The target is PBS lyase from an unclassified Methanoculleus, possibly a single domain of the protein.

Target sequence: MFIAALDHDEAPYRWGAAEALGRMRDERAVEPLIKRLHDDDWRVRLKAAWSLGQIGDPRALPHLRRLMKDRSEAVADMAGEAVRGIQTRMLRKRKED

Starting nanobody, numbered sequentially along the chain: QVQLQESGGGSVQAGGSLTLSCAASGYTDGLFAMGWFRQAPGKENEGVAAISIYTGKTTYADSVKGRFTISRDNAKDTVYLRMNSLKPEDTAIYYCASLMLARLSREFFHYWGQGTQVTVSS

Predicted starting complex, target first:
């Protein structure tokens, strides 16, 4: 199961699992992916941020905003994109109601 | 899953201009960035330009800075590459791509179209 692989010892398995969960847009993955935003490996952090943006659950917003200060410029940029993407979808949903 | 459709390729004389278009369809809510890469005969793929859908940040290859402009039509899920001051070395197949991030490194590429030919005559 991809959620269990988020805790794998090897980073490539962790970032592969993070990406797969984002492609599935599985809302059960939100909290596990939020934990991966603190991963030692920058690719794991990047994929987790991307995947949270794909899932679109507002629970991720406070965590992604903190990630915008990440030491990796790519991770910080990805966090910003994910925040804007989630916010935009939230605004669009309100207009459609 | 997103589908990308390029258009606007063709032949021009050196110094001329062309504008390429890429229309995205399907599930576009997850589309964070779009960009262009090109493949010239006998050369490796080169990232050309990329734009963030949500933040608007742009990135350009050094070889095209000042000549090419990437832009986006928010209402149509369409990205444009305006190519001015074209040179024979710009001759290539140009591919539209979706990206995780508006960066030209191949590791951020997700999906890509079938390509459109641009030919620049001297």
């Amino acid at each position: 199961m991809f959620i269990a692989a988020l805790d794998h010892d090897e980073a490539p398995y962790r970032w592969g699992a993070a990406e797969a969960l984002g492609r599935m847009r599985d809302e059960r993955a939100v909290e596990p992916l939020i934990k991966r935003l603190h991963d030692d490996d920058w690719r794991v952090r990047l994929k987790a941020a991307w995947s949270l943006g794909q899932i679109g659950d507002p629970r991720a917003l406070p965590h992604l905003r903190r990630l915008m200060k990440d030491r990796s410029e790519a991770v910080a940029d990805m966090a910003g994109e994910a925040v804007r993407g989630i916010q935009t979808r939230m605004l669009r949903k309100r207009k459609e109601d | 899953q997103v589908q990308l459709q390029e258009s606007g390729g063709g032949s021009v004389q050196a110094g001329g201009s062309l504008t390429l278009s890429c229309a995205a369809s399907g599930y576009t809510d997850g589309l964070f960035a779009m960009g262009w890469f090109r493949q010239a005969p006998g050369k490796e793929n080169e990232g050309v330009a990329a734009i963030s859908i949500y933040t608007g940040k742009t990135t350009y290859a050094d070889s095209v800075k000042g000549r090419f402009t990437i832009s986006r039509d928010n209402a149509k899920d369409t990205v444009y590459l305006r190519m001015n001051s074209l040179k024979p070395e710009d001759t290539a197949i140009y591919y539209c791509a979706s990206l995780m991030l508006a960066r030209l490194s191949r590791e951020f590429f997700h999906y890509w179209g079938q390509g459109t030919q641009v030919t620049v005559s001297s």

Every structure and binding effect described here is a computational prediction, not a measurement.

Gly30Leu + Phe32Thr + Ser52Arg + His110Asp is expected to weaken binding greatly, and the variant has no reliable placement on the target. In the starting binder, Phe32 of CDR1 lies against target Trp50, Gly53, Met78, Glu81 and Ala82, while Gly30, Ser52 and His110 hydrogen-bond to target Gln54, Glu81 and Arg23, respectively. Threonine probably covers too little of the ring's patch, but four simultaneous swaps leave the cause open.

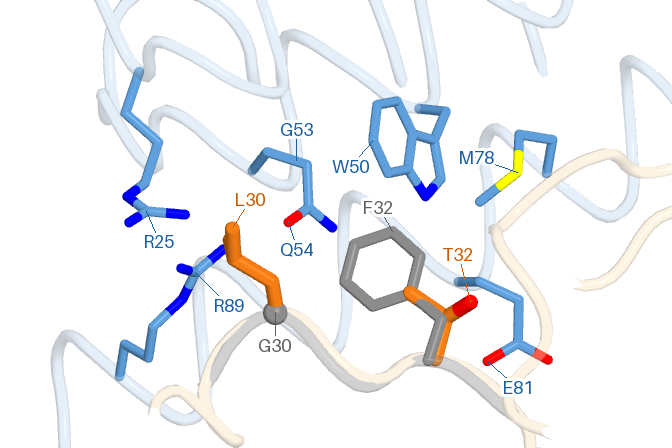
Phe32Thr and Gly30Leu overlaid on the earlier pose near target Trp50, Gln54 and Met78, with old side chains gray, new ones orange and target residues blue. Each close-up shows one of several predicted models, with close polar atoms joined by dashes; the text follows the consensus of the predictions, so the two can differ.

The Phe32Pro variant's affinity is estimated to be far lower than that of the starting design, again without a dependable pose. This isolates the binder's position 32. Proline removes the aromatic surface facing target Trp50 and Met78 and also constrains the backbone, and either effect could unseat CDR1.

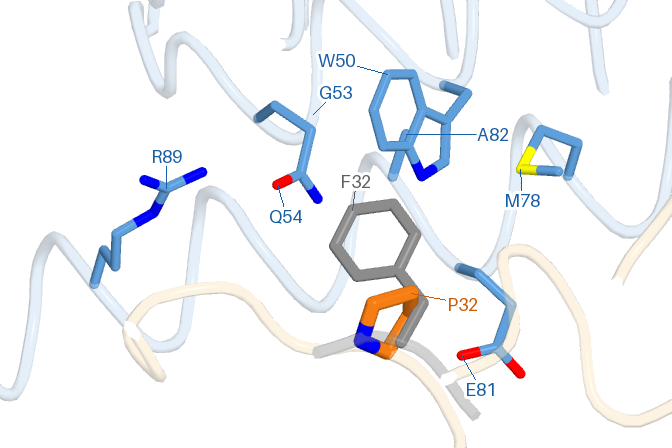
Phe32Pro near target Trp50, Gly53, Met78 and Glu81.

For Gly30Asn + Phe32Tyr + Leu101Val + His110Gln, predicted engagement is sharply reduced. Binder Leu101, in CDR3, rests against target Ala74, Asp77 and Met78; valine shortens it, while tyrosine keeps the ring at 32 and adds a hydroxyl. The binder's contacts with target Gln54 and Arg23 are also in play. With no trustworthy pose, no single swap can be blamed.

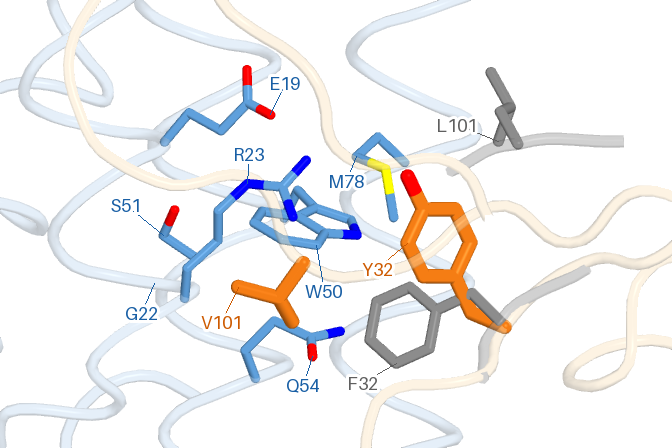
Phe32Tyr and Leu101Val overlaid on the earlier pose near target Trp50, Gln54 and Met78.

Asp29Arg + Phe32Met + Thr55Ser + Glu107Gln seems to hurt modelled binding badly, leaving the pose unresolved. Binder Asp29 forms a salt bridge with target Arg92, so arginine there may bring repulsion. Methionine gives up the flat ring at 32, serine trims a CDR2 side chain that leans on and hydrogen-bonds to target Glu81, and glutamine removes a negative charge at the fringe of target Trp42 and Arg43.

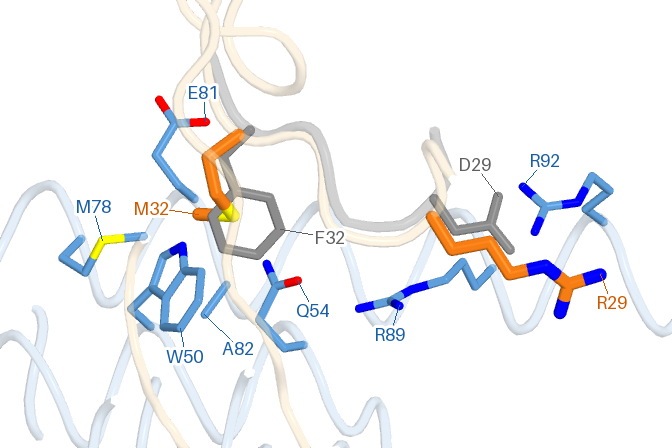
Phe32Met and Asp29Arg overlaid on the earlier pose near target Trp50, Met78 and Arg92.

The Asp29Glu + Phe108Ile variant is predicted to bind much worse and finds no settled position. Both swaps look mild: glutamate keeps the charge facing target Arg92, and isoleucine keeps a hydrophobe where binder Phe108 meets target Leu46. Reach or shape may matter at one or both sites.

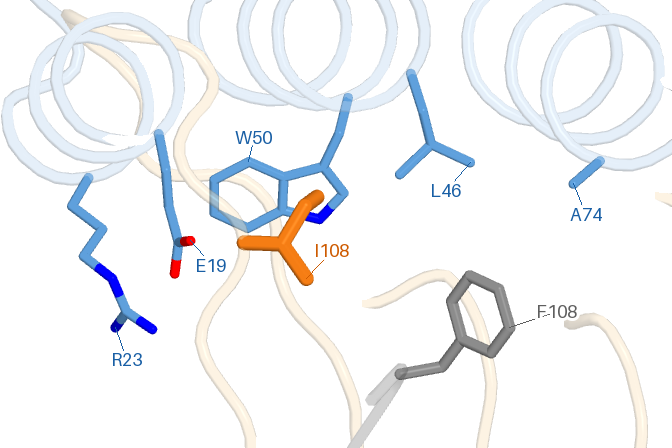
Phe108Ile overlaid on the earlier pose near target Leu46 and Trp50.

His110Gln is expected to improve binding greatly, and this variant becomes the best design so far. The binder's histidine in CDR3 hydrogen-bonds to target Arg23 and presses against it and Trp50, whereas glutamine only grazes those two and Glu19. Binder Tyr27 also loses its hydrogen bond to target Arg89. These thinner contacts do not explain the gain, though a flexible side chain may let the loop settle more comfortably.

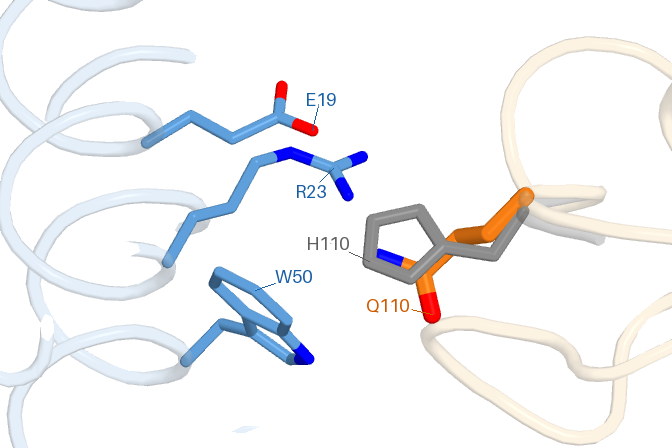
His110Gln near target Glu19, Arg23 and Trp50.

With Gln110 carried forward, the Ser52Gly variant's estimated affinity falls far below that of the best design so far, and its placement is uncertain. Glycine removes the CDR2 hydroxyl that hydrogen-bonds to target Glu81 and frees the backbone. In this sequence context, nothing appears to compensate.

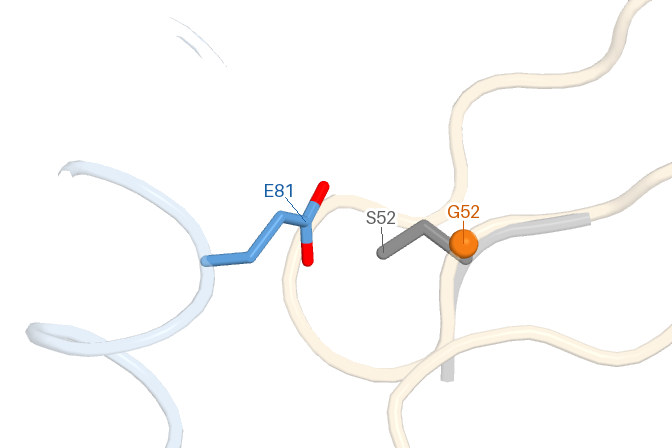
Ser52Gly overlaid on the earlier pose beside target Glu81.

Tyr27Gly + Phe108Leu leaves predicted engagement heavily reduced, with no credible pose. Binder Tyr27 now lies along target Arg25 and hydrogen-bonds to it, which a glycine side chain cannot do. Leucine replaces the ring against target Leu46. Both variants that make position 108 aliphatic fare poorly, though each carries another swap.

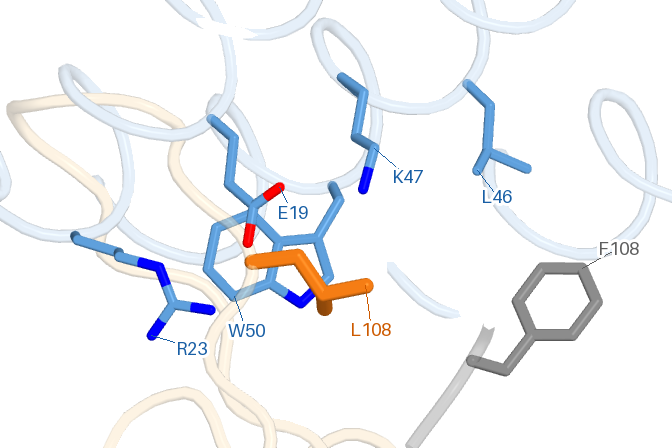
Phe108Leu overlaid on the earlier pose near target Leu46, Lys47 and Trp50.

Phe32Lys + Ser52Gly + Ile53Val + Leu101Val seems to cost a great deal of modelled binding, and the complex is poorly defined. Lysine brings a charge to the largely nonpolar patch around target Trp50, and binder position 101 shrinks beside target Met78. Binder Ile53 has no persistent contact to lose. Ser52Gly is already damaging alone in this background, so the other swaps are hard to judge.

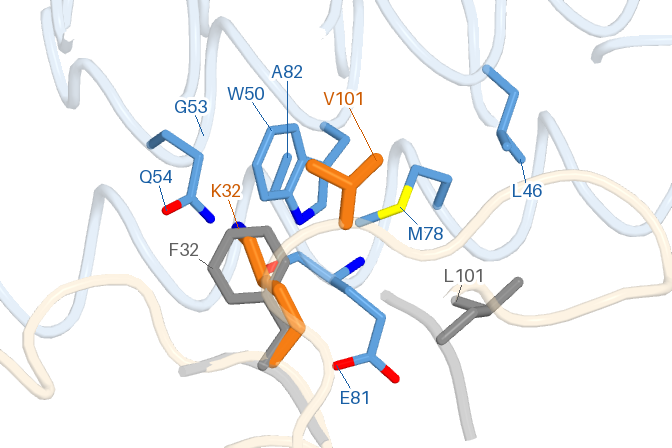
Phe32Lys and Leu101Val overlaid on the earlier pose near target Trp50, Met78 and Glu81.

The Phe32Arg + Glu107Asp variant is computed to bind far worse, without a convincing pose. Arginine could in principle pair with target Glu81, but it is probably a poor substitute for a ring against target Trp50 and Ala82. Binder Glu107 forms a salt bridge with target Arg43 in the best design so far, and the shorter aspartate may not reach.

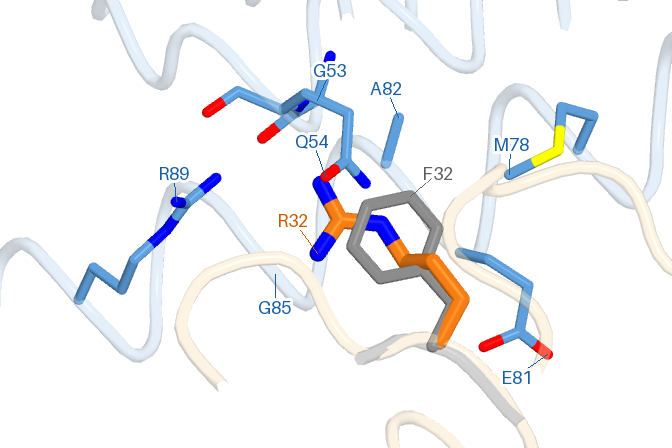
Phe32Arg overlaid on the earlier pose near target Gly53, Met78 and Glu81.

Tyr27Glu + Gln110Trp is expected to weaken binding severely, and no reliable pose emerges. Glutamate offers a complementary charge to target Arg25 but gives up the binder's aromatic contact with it. Tryptophan may crowd target Glu19, Arg23 and Trp50, which would fit the predicted benefit of replacing histidine with glutamine there.

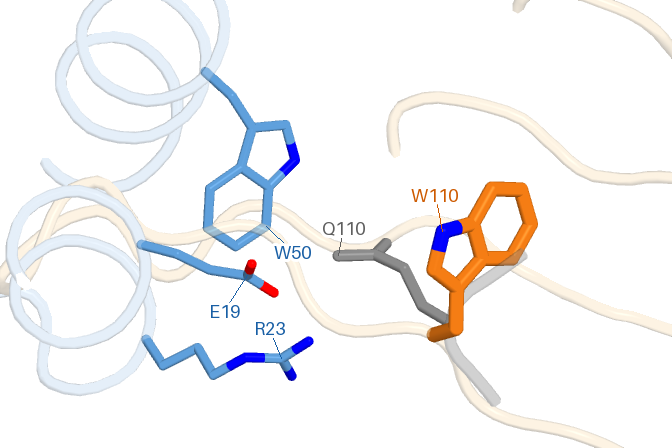
Gln110Trp overlaid on the earlier pose near target Glu19, Arg23 and Trp50.

The Asp29Gln + Leu101Arg + Arg103His + Glu107Lys variant's affinity is estimated to be far lower, with its position in doubt. The swaps undercut the binder's salt bridges from Asp29 to target Arg92, from Arg103 to target Asp77 and from Glu107 to target Arg43, the last by reversing the charge. Arginine at 101 also puts a long, charged group where leucine meets target Ala74 and Met78.

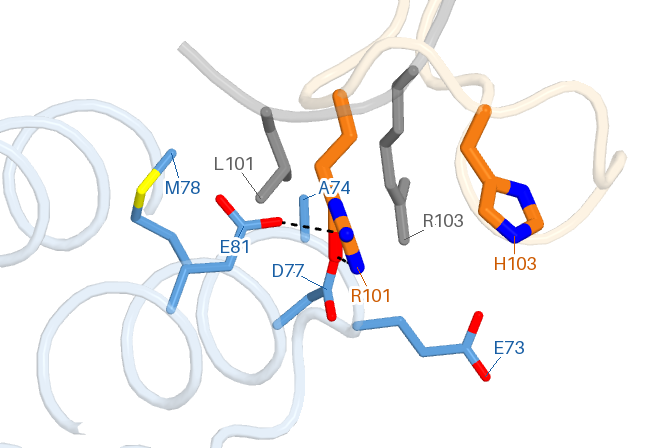
Leu101Arg and Arg103His near target Ala74, Asp77 and Met78.

With Gly30Ile + Ser52Gly, predicted engagement is improved, giving a new best design so far. Binder Ile30 keeps the backbone hydrogen bond to target Gln54 and adds side-chain contact with it. Gly52 hardly reaches target Glu81, but the backbones of binder Tyr54 and Thr55 now hydrogen-bond to that glutamate, plausibly replacing the serine. Binder Asp29 gains contact with target Arg89, while contacts from binder Phe32, Thr55 and Arg103 to target Met78, Arg84 and Ala74, respectively, lapse. Since Ser52Gly alone is strongly unfavorable, Ile30 appears to make the difference, although it is not tested without Gly52.

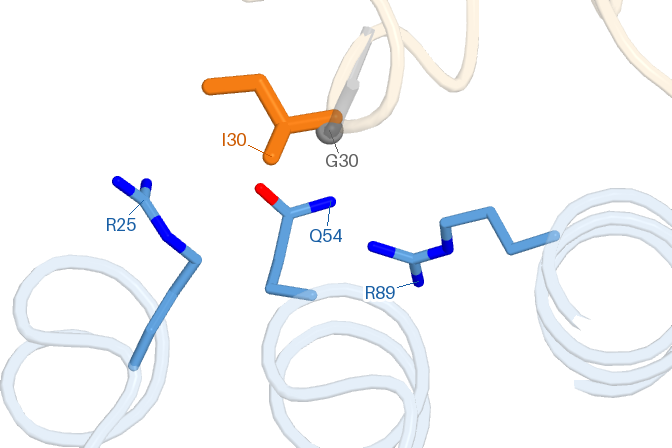
Gly30Ile near target Arg25, Gln54 and Arg89.

With that pair retained, Ile30Val + Tyr54Arg + Leu101Val + Glu107Val seems to hurt modelled binding badly and leaves no clear pose. Binder Tyr54 lies across target Arg84, Gly85 and Thr88, where arginine would exchange a flat ring for a charge that Arg84 may repel. The valines shorten the side chains facing target Gln54 and Met78 and remove the salt bridge to target Arg43.

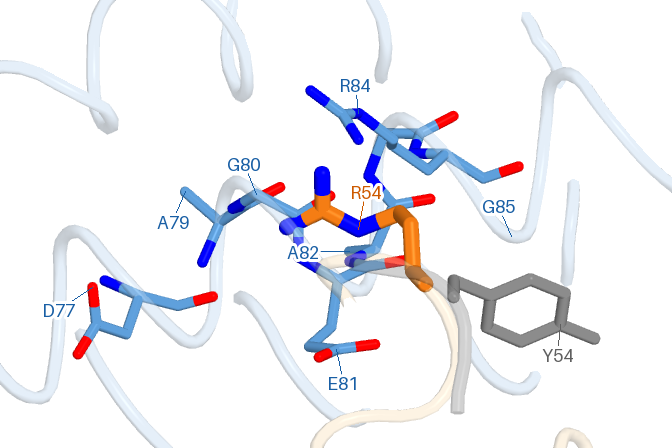
Tyr54Arg overlaid on the earlier pose near target Glu81, Arg84 and Gly85.

The Leu99Gly + Arg103Leu variant is predicted to bind much worse, although it keeps a defined pose. Binder Leu103 touches target Ala74 but cannot form the arginine's salt bridge with Asp77. The binder regains contact with target Met78 and Arg84, yet its CDR1 loses contacts with target Arg25, Arg89 and Arg92. The lost charge pairing is a likely cause. Position 99 makes no lasting contact as either residue, but glycine there could loosen CDR3.

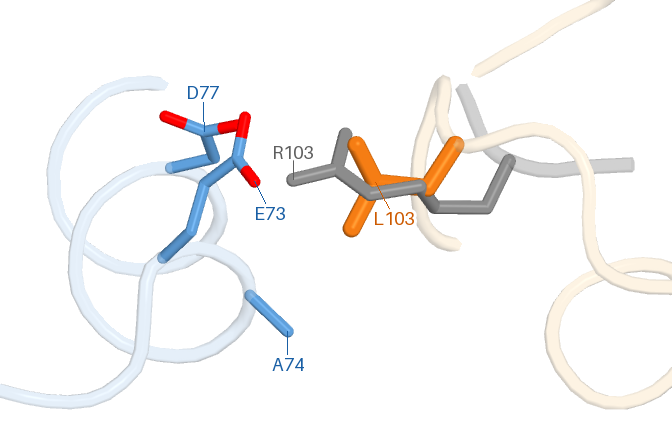
Arg103Leu near target Glu73, Ala74 and Asp77.

Asp29Val + Lys57Arg + Arg103His + Glu107Trp is expected to weaken binding greatly, with no dependable placement. Valine and tryptophan remove the binder's acidic partners for target Arg92 and Arg43. Both binder residues that form salt bridges with target Asp77 also change: position 57 stays positive, but histidine at 103 is shorter and mostly neutral. The combined loss of charge pairing is a plausible explanation.

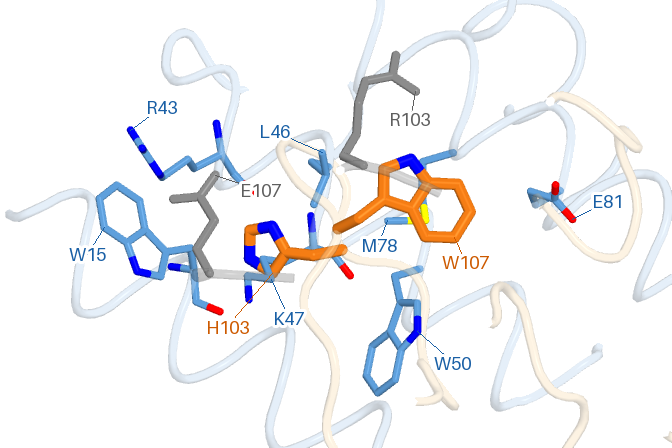
Glu107Trp and Arg103His overlaid on the earlier pose near target Arg43, Leu46 and Lys47.

The Leu31Ile + Phe32Tyr + Leu101Val + Phe109Tyr variant's affinity is estimated to be higher than that of the best design so far, and all four swaps are kept. Binder Tyr32 preserves the ring's contacts, recovers target Met78 and hydrogen-bonds to the backbone of target Gly53. Val101 still meets target Asp77 and Met78 but releases Ala74, which binder Arg103 now touches while adding a salt bridge to target Glu73. Binder Ile53 gains a backbone hydrogen bond to target Glu81, and binder Tyr27 no longer lies along target Arg25. Positions 31 and 109 make no steady contact before or after. No one swap can take the credit, and Tyr32 and Val101 also appear together in a poorly ranked variant above, so context evidently matters.

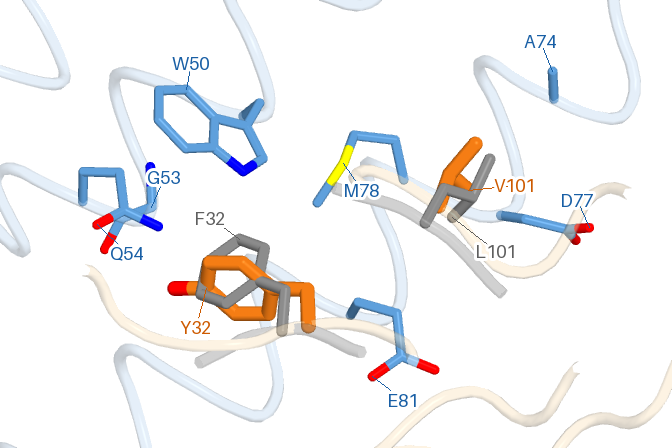
Phe32Tyr and Leu101Val near target Trp50, Gly53, Asp77 and Met78.

This variant is the best overall, with a confidently modelled interface and predicted binding far better than the start. It carries Gly30Ile + Leu31Ile + Phe32Tyr + Ser52Gly + Leu101Val + Phe109Tyr + His110Gln.

Final sequence: QVQLQESGGGSVQAGGSLTLSCAASGYTDIIYAMGWFRQAPGKENEGVAAIGIYTGKTTYADSVKGRFTISRDNAKDTVYLRMNSLKPEDTAIYYCASLMVARLSREFYQYWGQGTQVTVSS

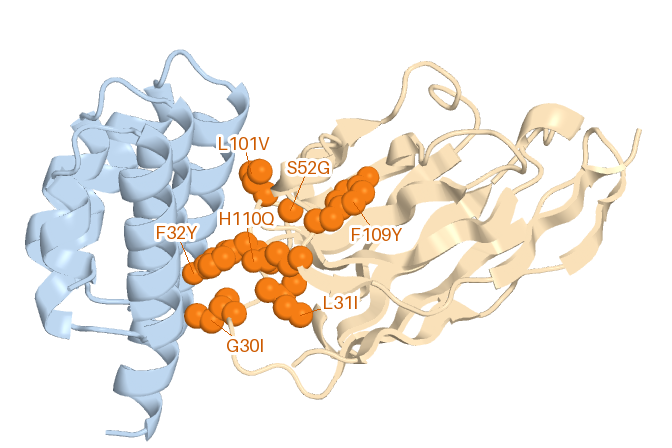
The final complex, with the target pale blue, the binder pale orange and the side chains that differ from the start as orange spheres.

The predictions favor a binder that covers the target's helical face with rings and compact hydrophobes. That means an aromatic at 32 against target Trp50, Gly53 and Met78, isoleucine at 30 by target Gln54, and tyrosine at 54 over target Arg84, Gly85 and Thr88. In CDR3, binder Met100 contacts target Leu46, Lys47 and Trp50, valine or leucine at 101 meets target Met78, and Phe108 meets target Trp42 and Leu46.

Around this core, the predictions favor complementary charges: binder Lys57 and Arg103 for target Asp77, with Arg103 also reaching Glu73, and binder Glu107 for target Arg43. Binder Asp29 also finds an arginine, target Arg23 in the final model and Arg92 in earlier ones. Target Glu81 wants hydrogen bonds from CDR2, which the backbone can supply, and binder position 110 does best as glutamine.

The models disfavor nonaromatic residues at 32, bulky rings at 110, lost salt bridges, and glycine at 52 without isoleucine at 30. Apart from Phe32Pro, Ser52Gly and His110Gln, these preferences rest on combined swaps and modelled contacts, so they are less certain for any one position.